User: The target is bleomycin resistance protein.

Target sequence: MSITKPILRIFDYDKAIEFYINWLGFKTDWEHKPEGVPVYIQISMRDVVLYLSEHHGDASPGSHIAIDDFSELRDYHAHLIAKKYKYNRPGLEVPEWNDRAITMTVHDPFGNRLTFSEELKR

Starting binder: DNEFLRYYSEEEIERIIRMLRSEIEYVRNRASSLSPAEKQRAVEDIRRELAFFERALNLARQQ

The predicted pose of the binder on its target:
């Protein structure tokens, strides 16, 4: 069984930790952080697994990750708002193309976006 | 664009610029496994990132 792990471009380890770990609630699975070498990290939350790389050859900025079927998205959103993260205060939206869903989009410090969505029962 | 700049102080942008310039020098001088064409493509990729942060620095200094 294969597992997909998107690789996201980052430019600063501390800002990545602040955004992905401290605010969004991902955990660090492992990291490769030798002195003088670009950092490479695997992070996860629930079944979402991502790589973050400071290496220019591994990824370019501007990636958009969609995370569908994210259960309890309203509670997660409320949790994120309660943390009062300095740089981002996302809303919950109903997309025009699906009035039975809610979405939340966050922008990381490196030009990447994550969109969480959940389909609601009426 | 203003939303992106909120993440960074001027000093942080300057550090990223220095890091990218250092990476260009590494590719040119030390990346022995790359052909000359591969080195040129890598330098161009890094220069696009560098140009973005140089523009961000100019905007930050004008605030």
């Amino acid at each position: 069984m294969s597992i997909t792990k998107p690789i996201l471009r980052i430019f600063d380890y501390d800002k990545a930790i602040e955004f992905y770990i401290n605010w969004l609630g991902f955990k660090t699975d492992w990291e490769h952080k030798p002195e003088g070498v670009p950092v490479y990290i695997q992070i996860s939350m629930r079944d979402v697994v991502l790589y973050l790389s400071e290496h220019h050859g591994d990824a370019s900025p501007g990636s958009h990750i969609a995370i569908d079927d994210f259960s309890e998205l309203r509670d997660y959103h409320a949790h994120l708002i309660a943390k009062k993260y300095k740089y981002n205060r996302p809303g919950l939206e109903v997309p025009e193309w699906n009035d039975r869903a809610i979405t939340m989009t966050v922008h990381d410090p490196f030009g990447n976006r994550l969109t969480f969505s959940e389909e609601l029962k009426r | 664009d203003n939303e992106f700049l909120r993440y960074y102080s001027e000093e942080e942008i300057e550090r990223i610029i220095r890091m990218l310039r250092s990476e260009i020098e590494y590719v040119r001088n030390r990346a022995s496994s790359l052909s000359p064409a591969e080195k040129q493509r890598a330098v161009e990729d890094i220069r696009r990132e560098l140009a973005f942060f140089e523009r961000a620095l100019n905007l930050a200094r004008q605030q």

Expert: All structures and outcomes discussed here come from computation, not from experiment.

User: What does the binder mutation Glu23Ala do?

Expert: It is predicted to destabilize the complex. Glu23, in the binder's second helix, rests against target His56, which the short alanine hardly reaches. Binder Tyr8 also loses its packing against target Pro109, and both losses may contribute. The starting design is kept.

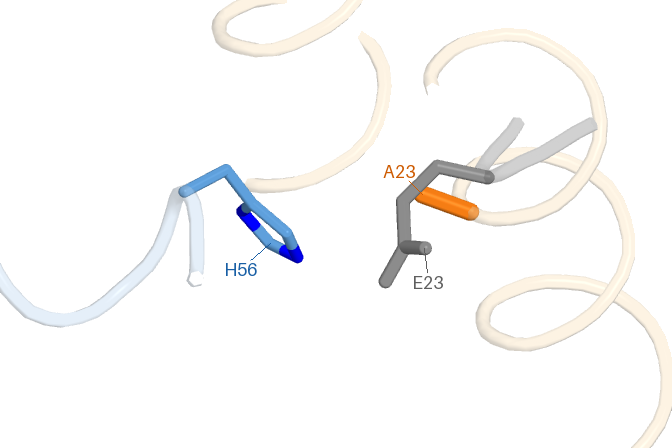
Glu23Ala beside target His56, with the old side chain gray, the new one orange and the target residue blue. Each close-up shows one of several predicted models, with close polar atoms joined by dashes; a bond that most other predictions lack is treated as absent in the text.

User: What about Glu12Leu/Glu49Ile?

Expert: Predicted binding is sharply reduced. Binder Glu12 in helix 2 and Glu49 in helix 3 form salt bridges with target Lys15 and Arg9, respectively. Hydrophobic replacements cannot pair with those charges, a likely cause, though the variant has no reliable placement to inspect.

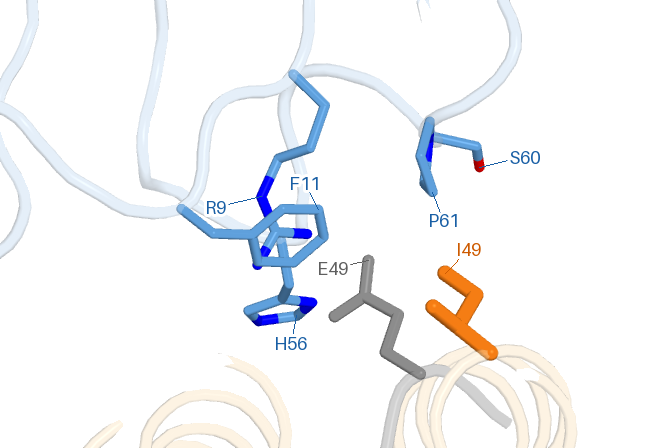
Glu49Ile with target Arg9, Phe11 and Pro61.

User: How does Tyr8Trp/Arg15Lys fare?

Expert: Predicted binding is essentially unchanged, and the pair is not kept. In the binder's loop, tryptophan preserves Tyr8's contact with target Lys15 and its hydrogen bond to the Pro109 backbone, while trading packing against Pro109 for Phe11 and Phe110. In helix 2, lysine loses Arg15's salt bridge to target Asp12. Binder Glu3 also gains contact with target His107, so gains and losses may cancel.

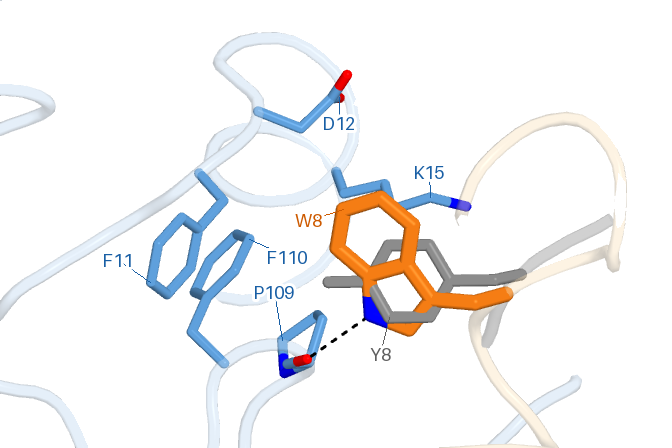
Tyr8Trp with target Phe11, Lys15, Pro109 and Phe110.

User: And Glu49Ala?

Expert: It comes out behind in the prediction. The binder's position becomes uncertain, but alanine presumably gives up both the salt bridge to target Arg9 and much of the contact with target Phe11.

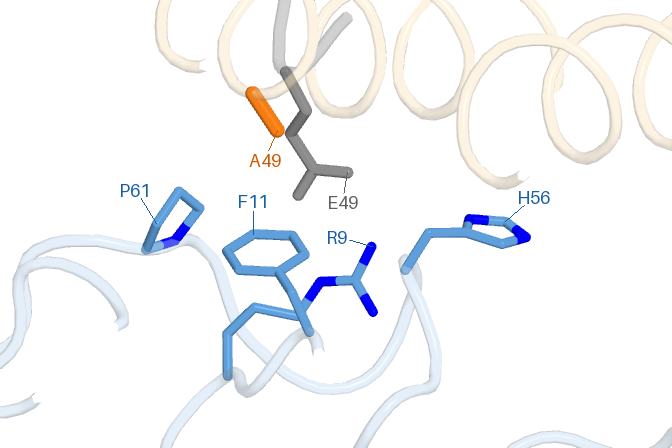
Glu49Ala with target Arg9 and Phe11.

User: What happens with Tyr7Leu?

Expert: It comes out about level in the prediction, so tyrosine stays. Binder Tyr7, in helix 1, lies against target Tyr85, Tyr87, Asp108 and Pro109 and hydrogen-bonds to Asn88 and the His107 backbone. Leucine keeps only the Tyr87 and Pro109 contacts and a bond from its own backbone to target Lys15. Binder Tyr8 also loses its packing against Pro109. The contacts don't explain why this costs so little.

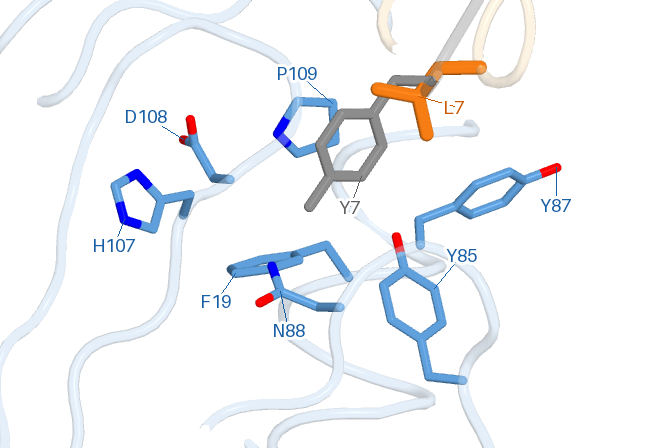
Tyr7Leu with target Tyr85, Tyr87, Asn88 and Pro109.

User: What does Tyr8Phe/Ile16Tyr do?

Expert: It is computed to be strongly unfavorable, with no dependable bound arrangement. Phenylalanine lacks the hydroxyl that probably bonds binder Tyr8 to the target's Pro109 backbone, while a tyrosine in helix 2 may crowd target Phe11, which Ile16 contacts. Either mutation could be responsible.

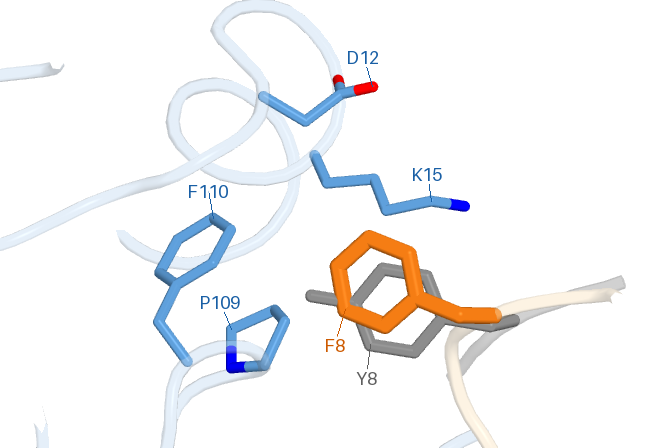
Tyr8Phe with target Lys15, Pro109 and Phe110.

User: And Arg15Tyr?

Expert: Predicted binding is reduced, and the docking is uncertain. Tyrosine cannot replace binder Arg15's salt bridge to target Asp12. That may matter, although the earlier lysine variant lost it at no net cost alongside Tyr8Trp.

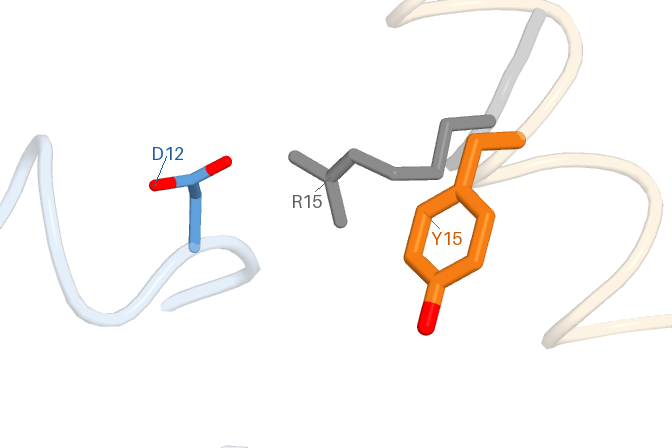
Arg15Tyr beside target Asp12.

User: How about Arg6Trp/Tyr7Ile?

Expert: The pair is computed to be roughly neutral and is not kept. In helix 1, tryptophan lies against target Tyr87, which Arg6 only grazes. Isoleucine retains just Tyr7's contact with Tyr87 and its backbone bond to target Lys15. The added aromatic contact might offset the losses.

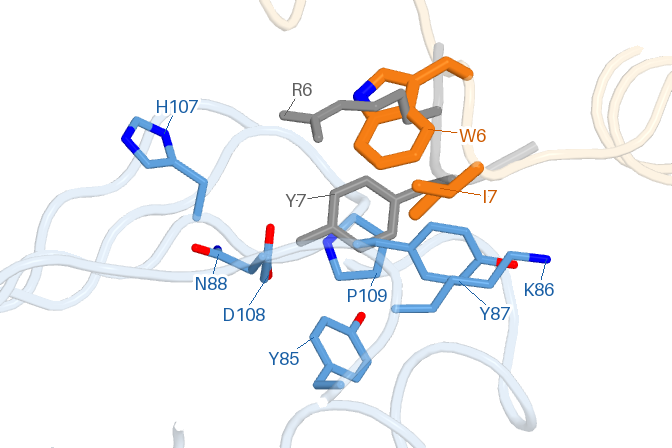
Arg6Trp/Tyr7Ile with target Tyr85, Tyr87 and Pro109.

User: What does Ile46Leu/Glu49Asp do?

Expert: It is predicted to stabilize the complex and becomes the best design so far. Both helix 3 positions keep their target partners: His56 for Leu46, and Arg9 and Phe11 for Asp49. Binder Glu3 and Phe52 gain contacts with target His107 and Pro61, respectively, while binder Glu23 leaves His56. The shorter acid may let the helix settle closer, but neither mutation can be credited alone.

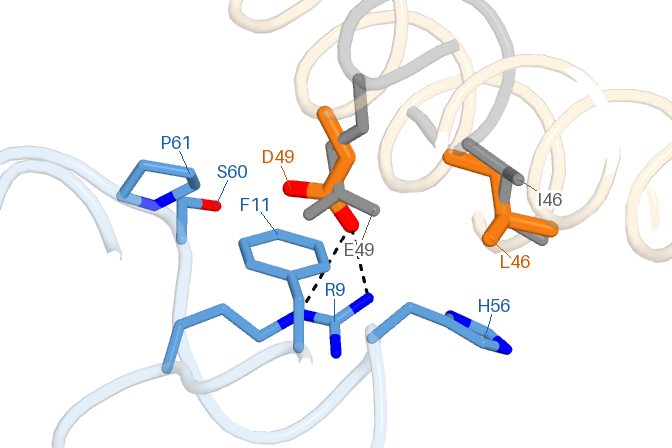
Ile46Leu/Glu49Asp with target Arg9, Phe11, His56 and Pro61.

User: On that design, what about Tyr7His/Arg48Leu?

Expert: The variant falls far behind in the prediction and cannot be placed reliably. Histidine may fit poorly where binder Tyr7 meets target Tyr85, Tyr87 and Pro109. Arg48, in helix 3, only brushes target Ser60, but its replacement could also contribute.

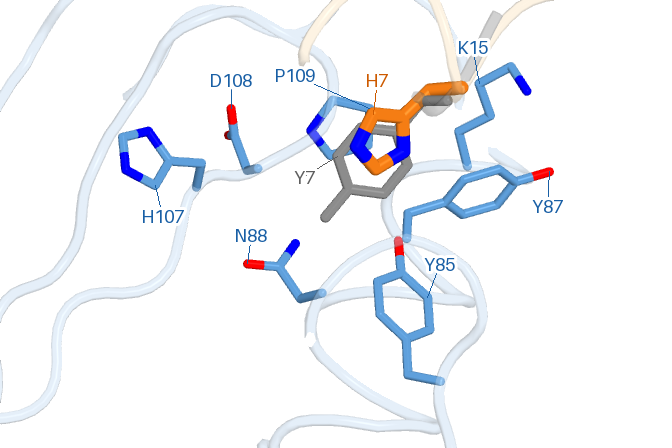
Tyr7His with target Tyr85, Tyr87, Asn88 and Pro109.

User: And Phe52Ile?

Expert: Predicted binding is improved, and the mutation is carried forward. Binder Phe52, in helix 3, contacts target Pro61, Phe110 and Gly111. Isoleucine keeps only Pro61, while binder Phe4 gains contact with Phe110. Removing the bulky ring may make room for helix 1.

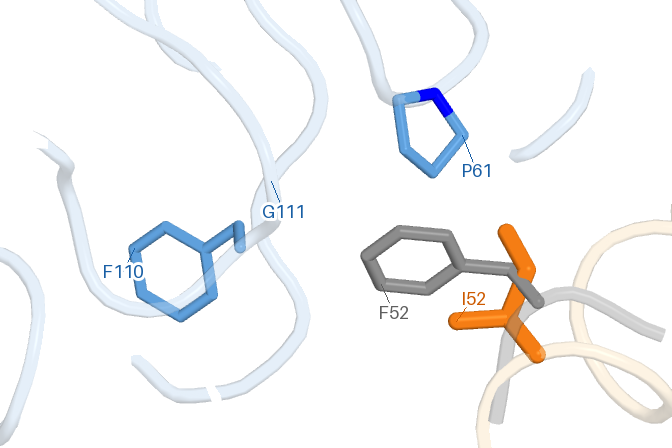
Phe52Ile with target Pro61, Phe110 and Gly111.

User: How does Phe4Asp/Ile52His fare?

Expert: It is predicted to destabilize the complex greatly. Binder Phe4 covers target Pro109, Phe110 and Gly111, whereas aspartate only skims that stretch and brings a like charge near target Asp108. Histidine loses Ile52's contact with target Pro61. Losing hydrophobic packing at one or both sites is the likely cause.

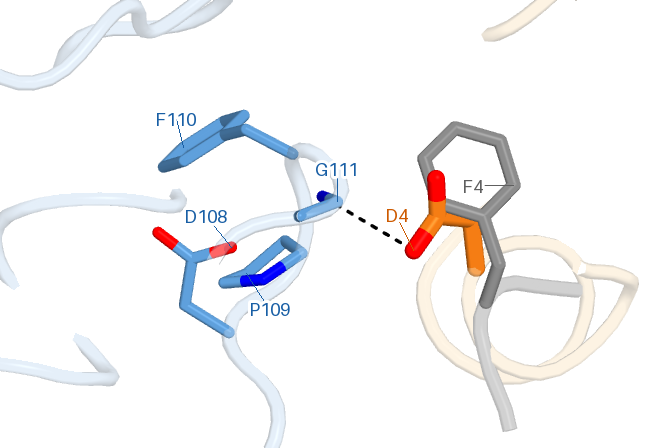
Phe4Asp with target Asp108, Pro109, Phe110 and Gly111.

User: What about Tyr7Phe/Ala42Ser?

Expert: It is computed to be unfavorable. Serine in helix 3 gains packing and a hydrogen bond with target His56, which Ala42 scarcely reaches. Phenylalanine loses Tyr7's hydrogen bonds to target Asn88 and His107, plus a contact it now has with Phe19. Yet leucine shed those bonds without penalty in the starting design, so the missing hydroxyl is an incomplete explanation.

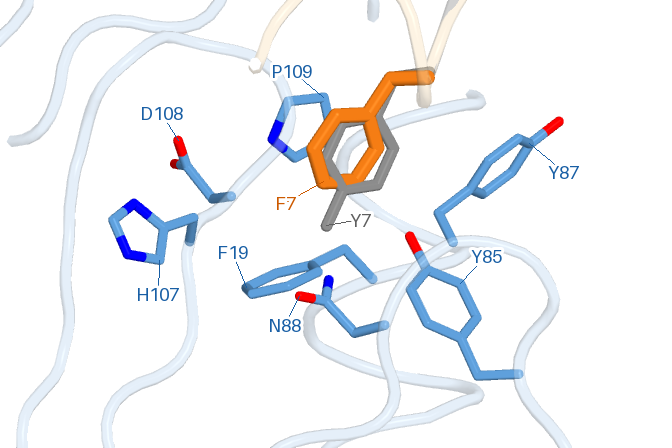
Tyr7Phe with target Phe19, Asn88 and His107.

User: And Tyr7Ser/Asp49Asn?

Expert: Predicted binding is greatly reduced, leaving no trustworthy model of the contacts. Serine is probably too small to fill binder Tyr7's site, and neutral asparagine cannot form Asp49's salt bridge with target Arg9. The two effects cannot be separated.

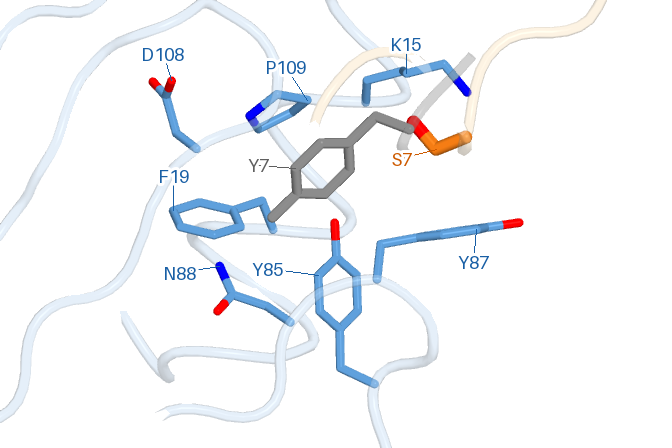
Tyr7Ser with target Phe19, Tyr85, Tyr87 and Asn88.

User: What does Phe4Met do?

Expert: It comes out ahead in the prediction and joins the best design so far. Methionine keeps Phe4's contacts with target Phe110 and Gly111, though not Pro109 in this model, and binder Arg6 gains contact with target Tyr87. A flexible hydrophobic chain may follow this surface better than a rigid ring.

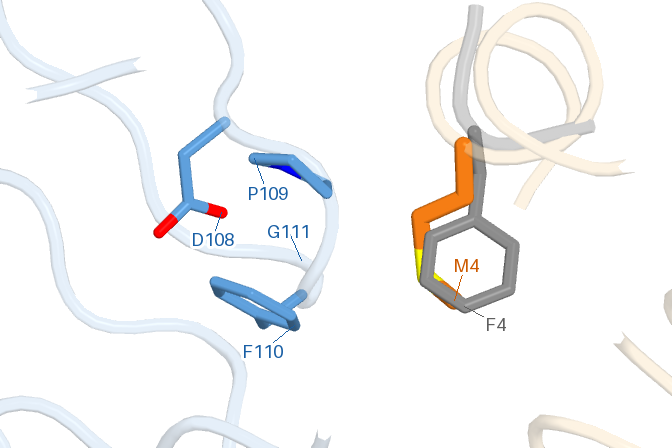
Phe4Met with target Pro109, Phe110 and Gly111.

User: How about Tyr7Ala/Asp45Leu?

Expert: This variant is computed to be highly unfavorable, and its bound position is unresolved. Alanine removes the ring and hydroxyl that binder Tyr7 sets among target Phe19, Tyr85, Tyr87 and Asn88. That seems the likelier cause, since Asp45 in helix 3 only grazes target His56 and Gly57, but neither mutation is tested alone.

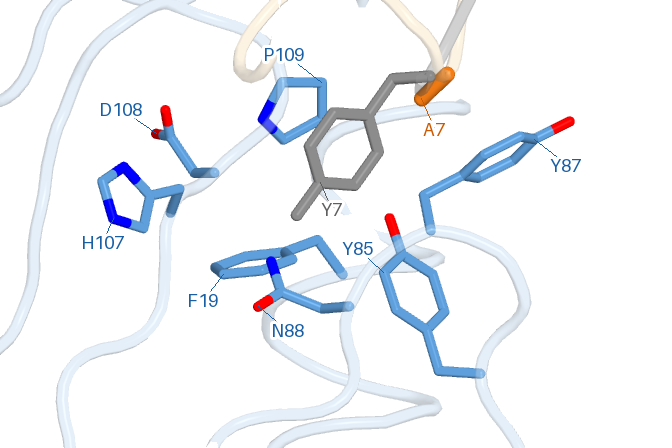
Tyr7Ala with target Phe19, Tyr85, Tyr87 and Asn88.

User: And Arg6Pro/Ile52Met?

Expert: The pair is computed to be favorable, and both are carried forward. Proline largely gives up Arg6's contact with target Tyr87. Methionine keeps Ile52's contact with target Pro61 and also reaches Phe11, while binder Asp49 gains contact with Pro61. Methionine's reach plausibly helps, though proline could contribute by constraining the backbone in helix 1.

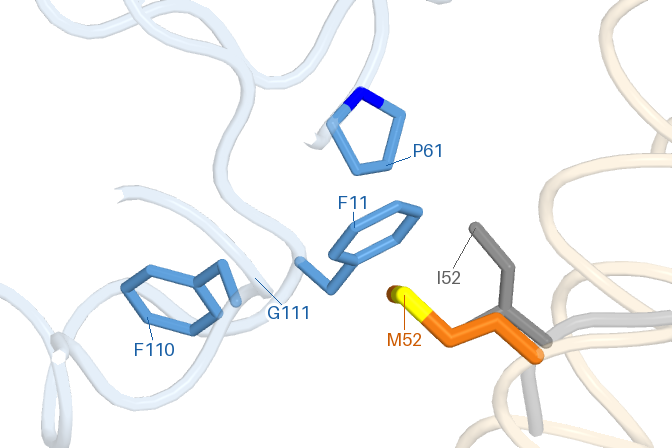
Ile52Met with target Phe11 and Pro61.

User: What happens with Asp45Lys?

Expert: Predicted binding is about the same, so aspartate stays. Binder Asp45 only brushes target His56, and lysine makes equally marginal contact with His56, Gly57 and Ser60. The position seems too peripheral for its charge to matter.

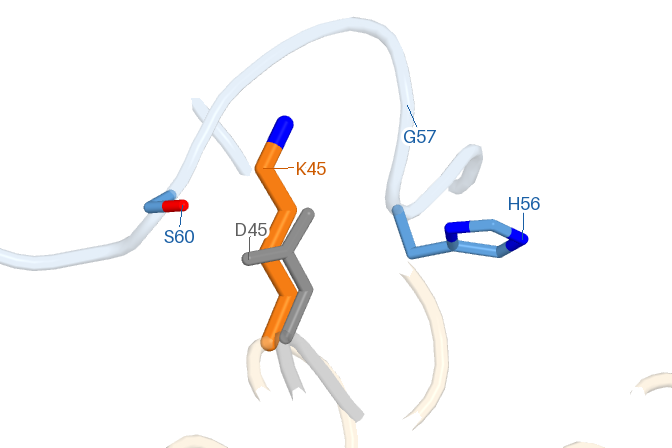
Asp45Lys with target His56, Gly57 and Ser60.

User: And Arg28Glu?

Expert: It comes out about even in the prediction and is not kept. Neither side chain at this helix 2 position holds a consistent contact with the target, which probably explains why.

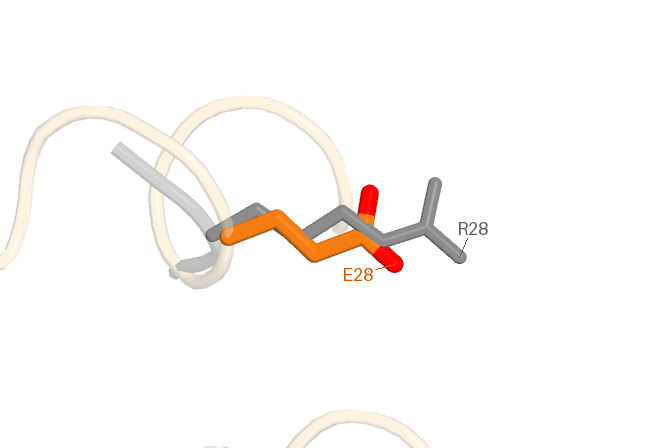
Arg28Glu, with no target residue close enough to be drawn.

User: Which design is best overall?

Expert: The one carrying Phe4Met/Arg6Pro/Ile46Leu/Glu49Asp/Phe52Met. It comes out far ahead of the start in the prediction, with a confidently modelled interface.

Final binder: DNEMLPYYSEEEIERIIRMLRSEIEYVRNRASSLSPAEKQRAVEDLRRDLAMFERALNLARQQ

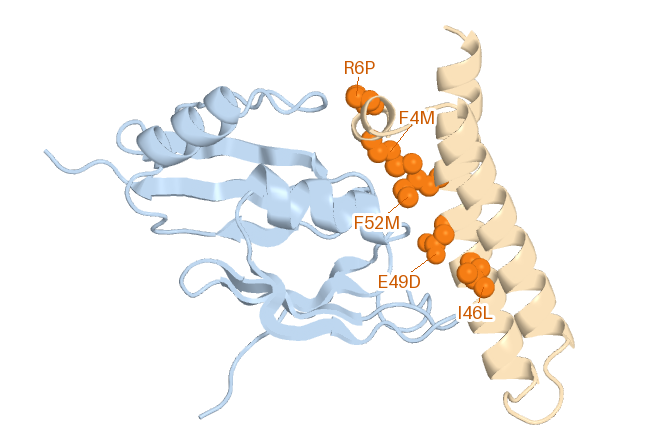
The final complex, with the target pale blue, the binder pale orange and side chains that differ from the start as orange spheres.

User: What does this target want from a binder?

Expert: The predictions favor hydrophobic packing flanked by matched charges. Binder Ile16, Leu20, Met52 and Phe53 gather around target Phe11, with Met52 also reaching target Pro61 and Leu46 meeting target His56. Binder Met4 and Tyr8 lie against target Pro109 in the final model. At binder positions 4 and 52, designs with flexible methionine fare best.

Binder position 7 suits a sizeable side chain beside target Tyr87. Tyrosine supplies both packing and hydrogen bonds, although leucine is tolerated in the starting design. For charge pairing, the predictions favor an acid at binder position 49 facing target Arg9, aspartate in the best design, along with binder Glu12 facing target Lys15 and binder Arg15 facing target Asp12.

They argue against removing the acid at 49, or putting tyrosine at 15 or alanine at 23. On the less direct evidence of paired mutations, they also disfavor small residues or histidine at 7, and polar replacements at 4 and 52.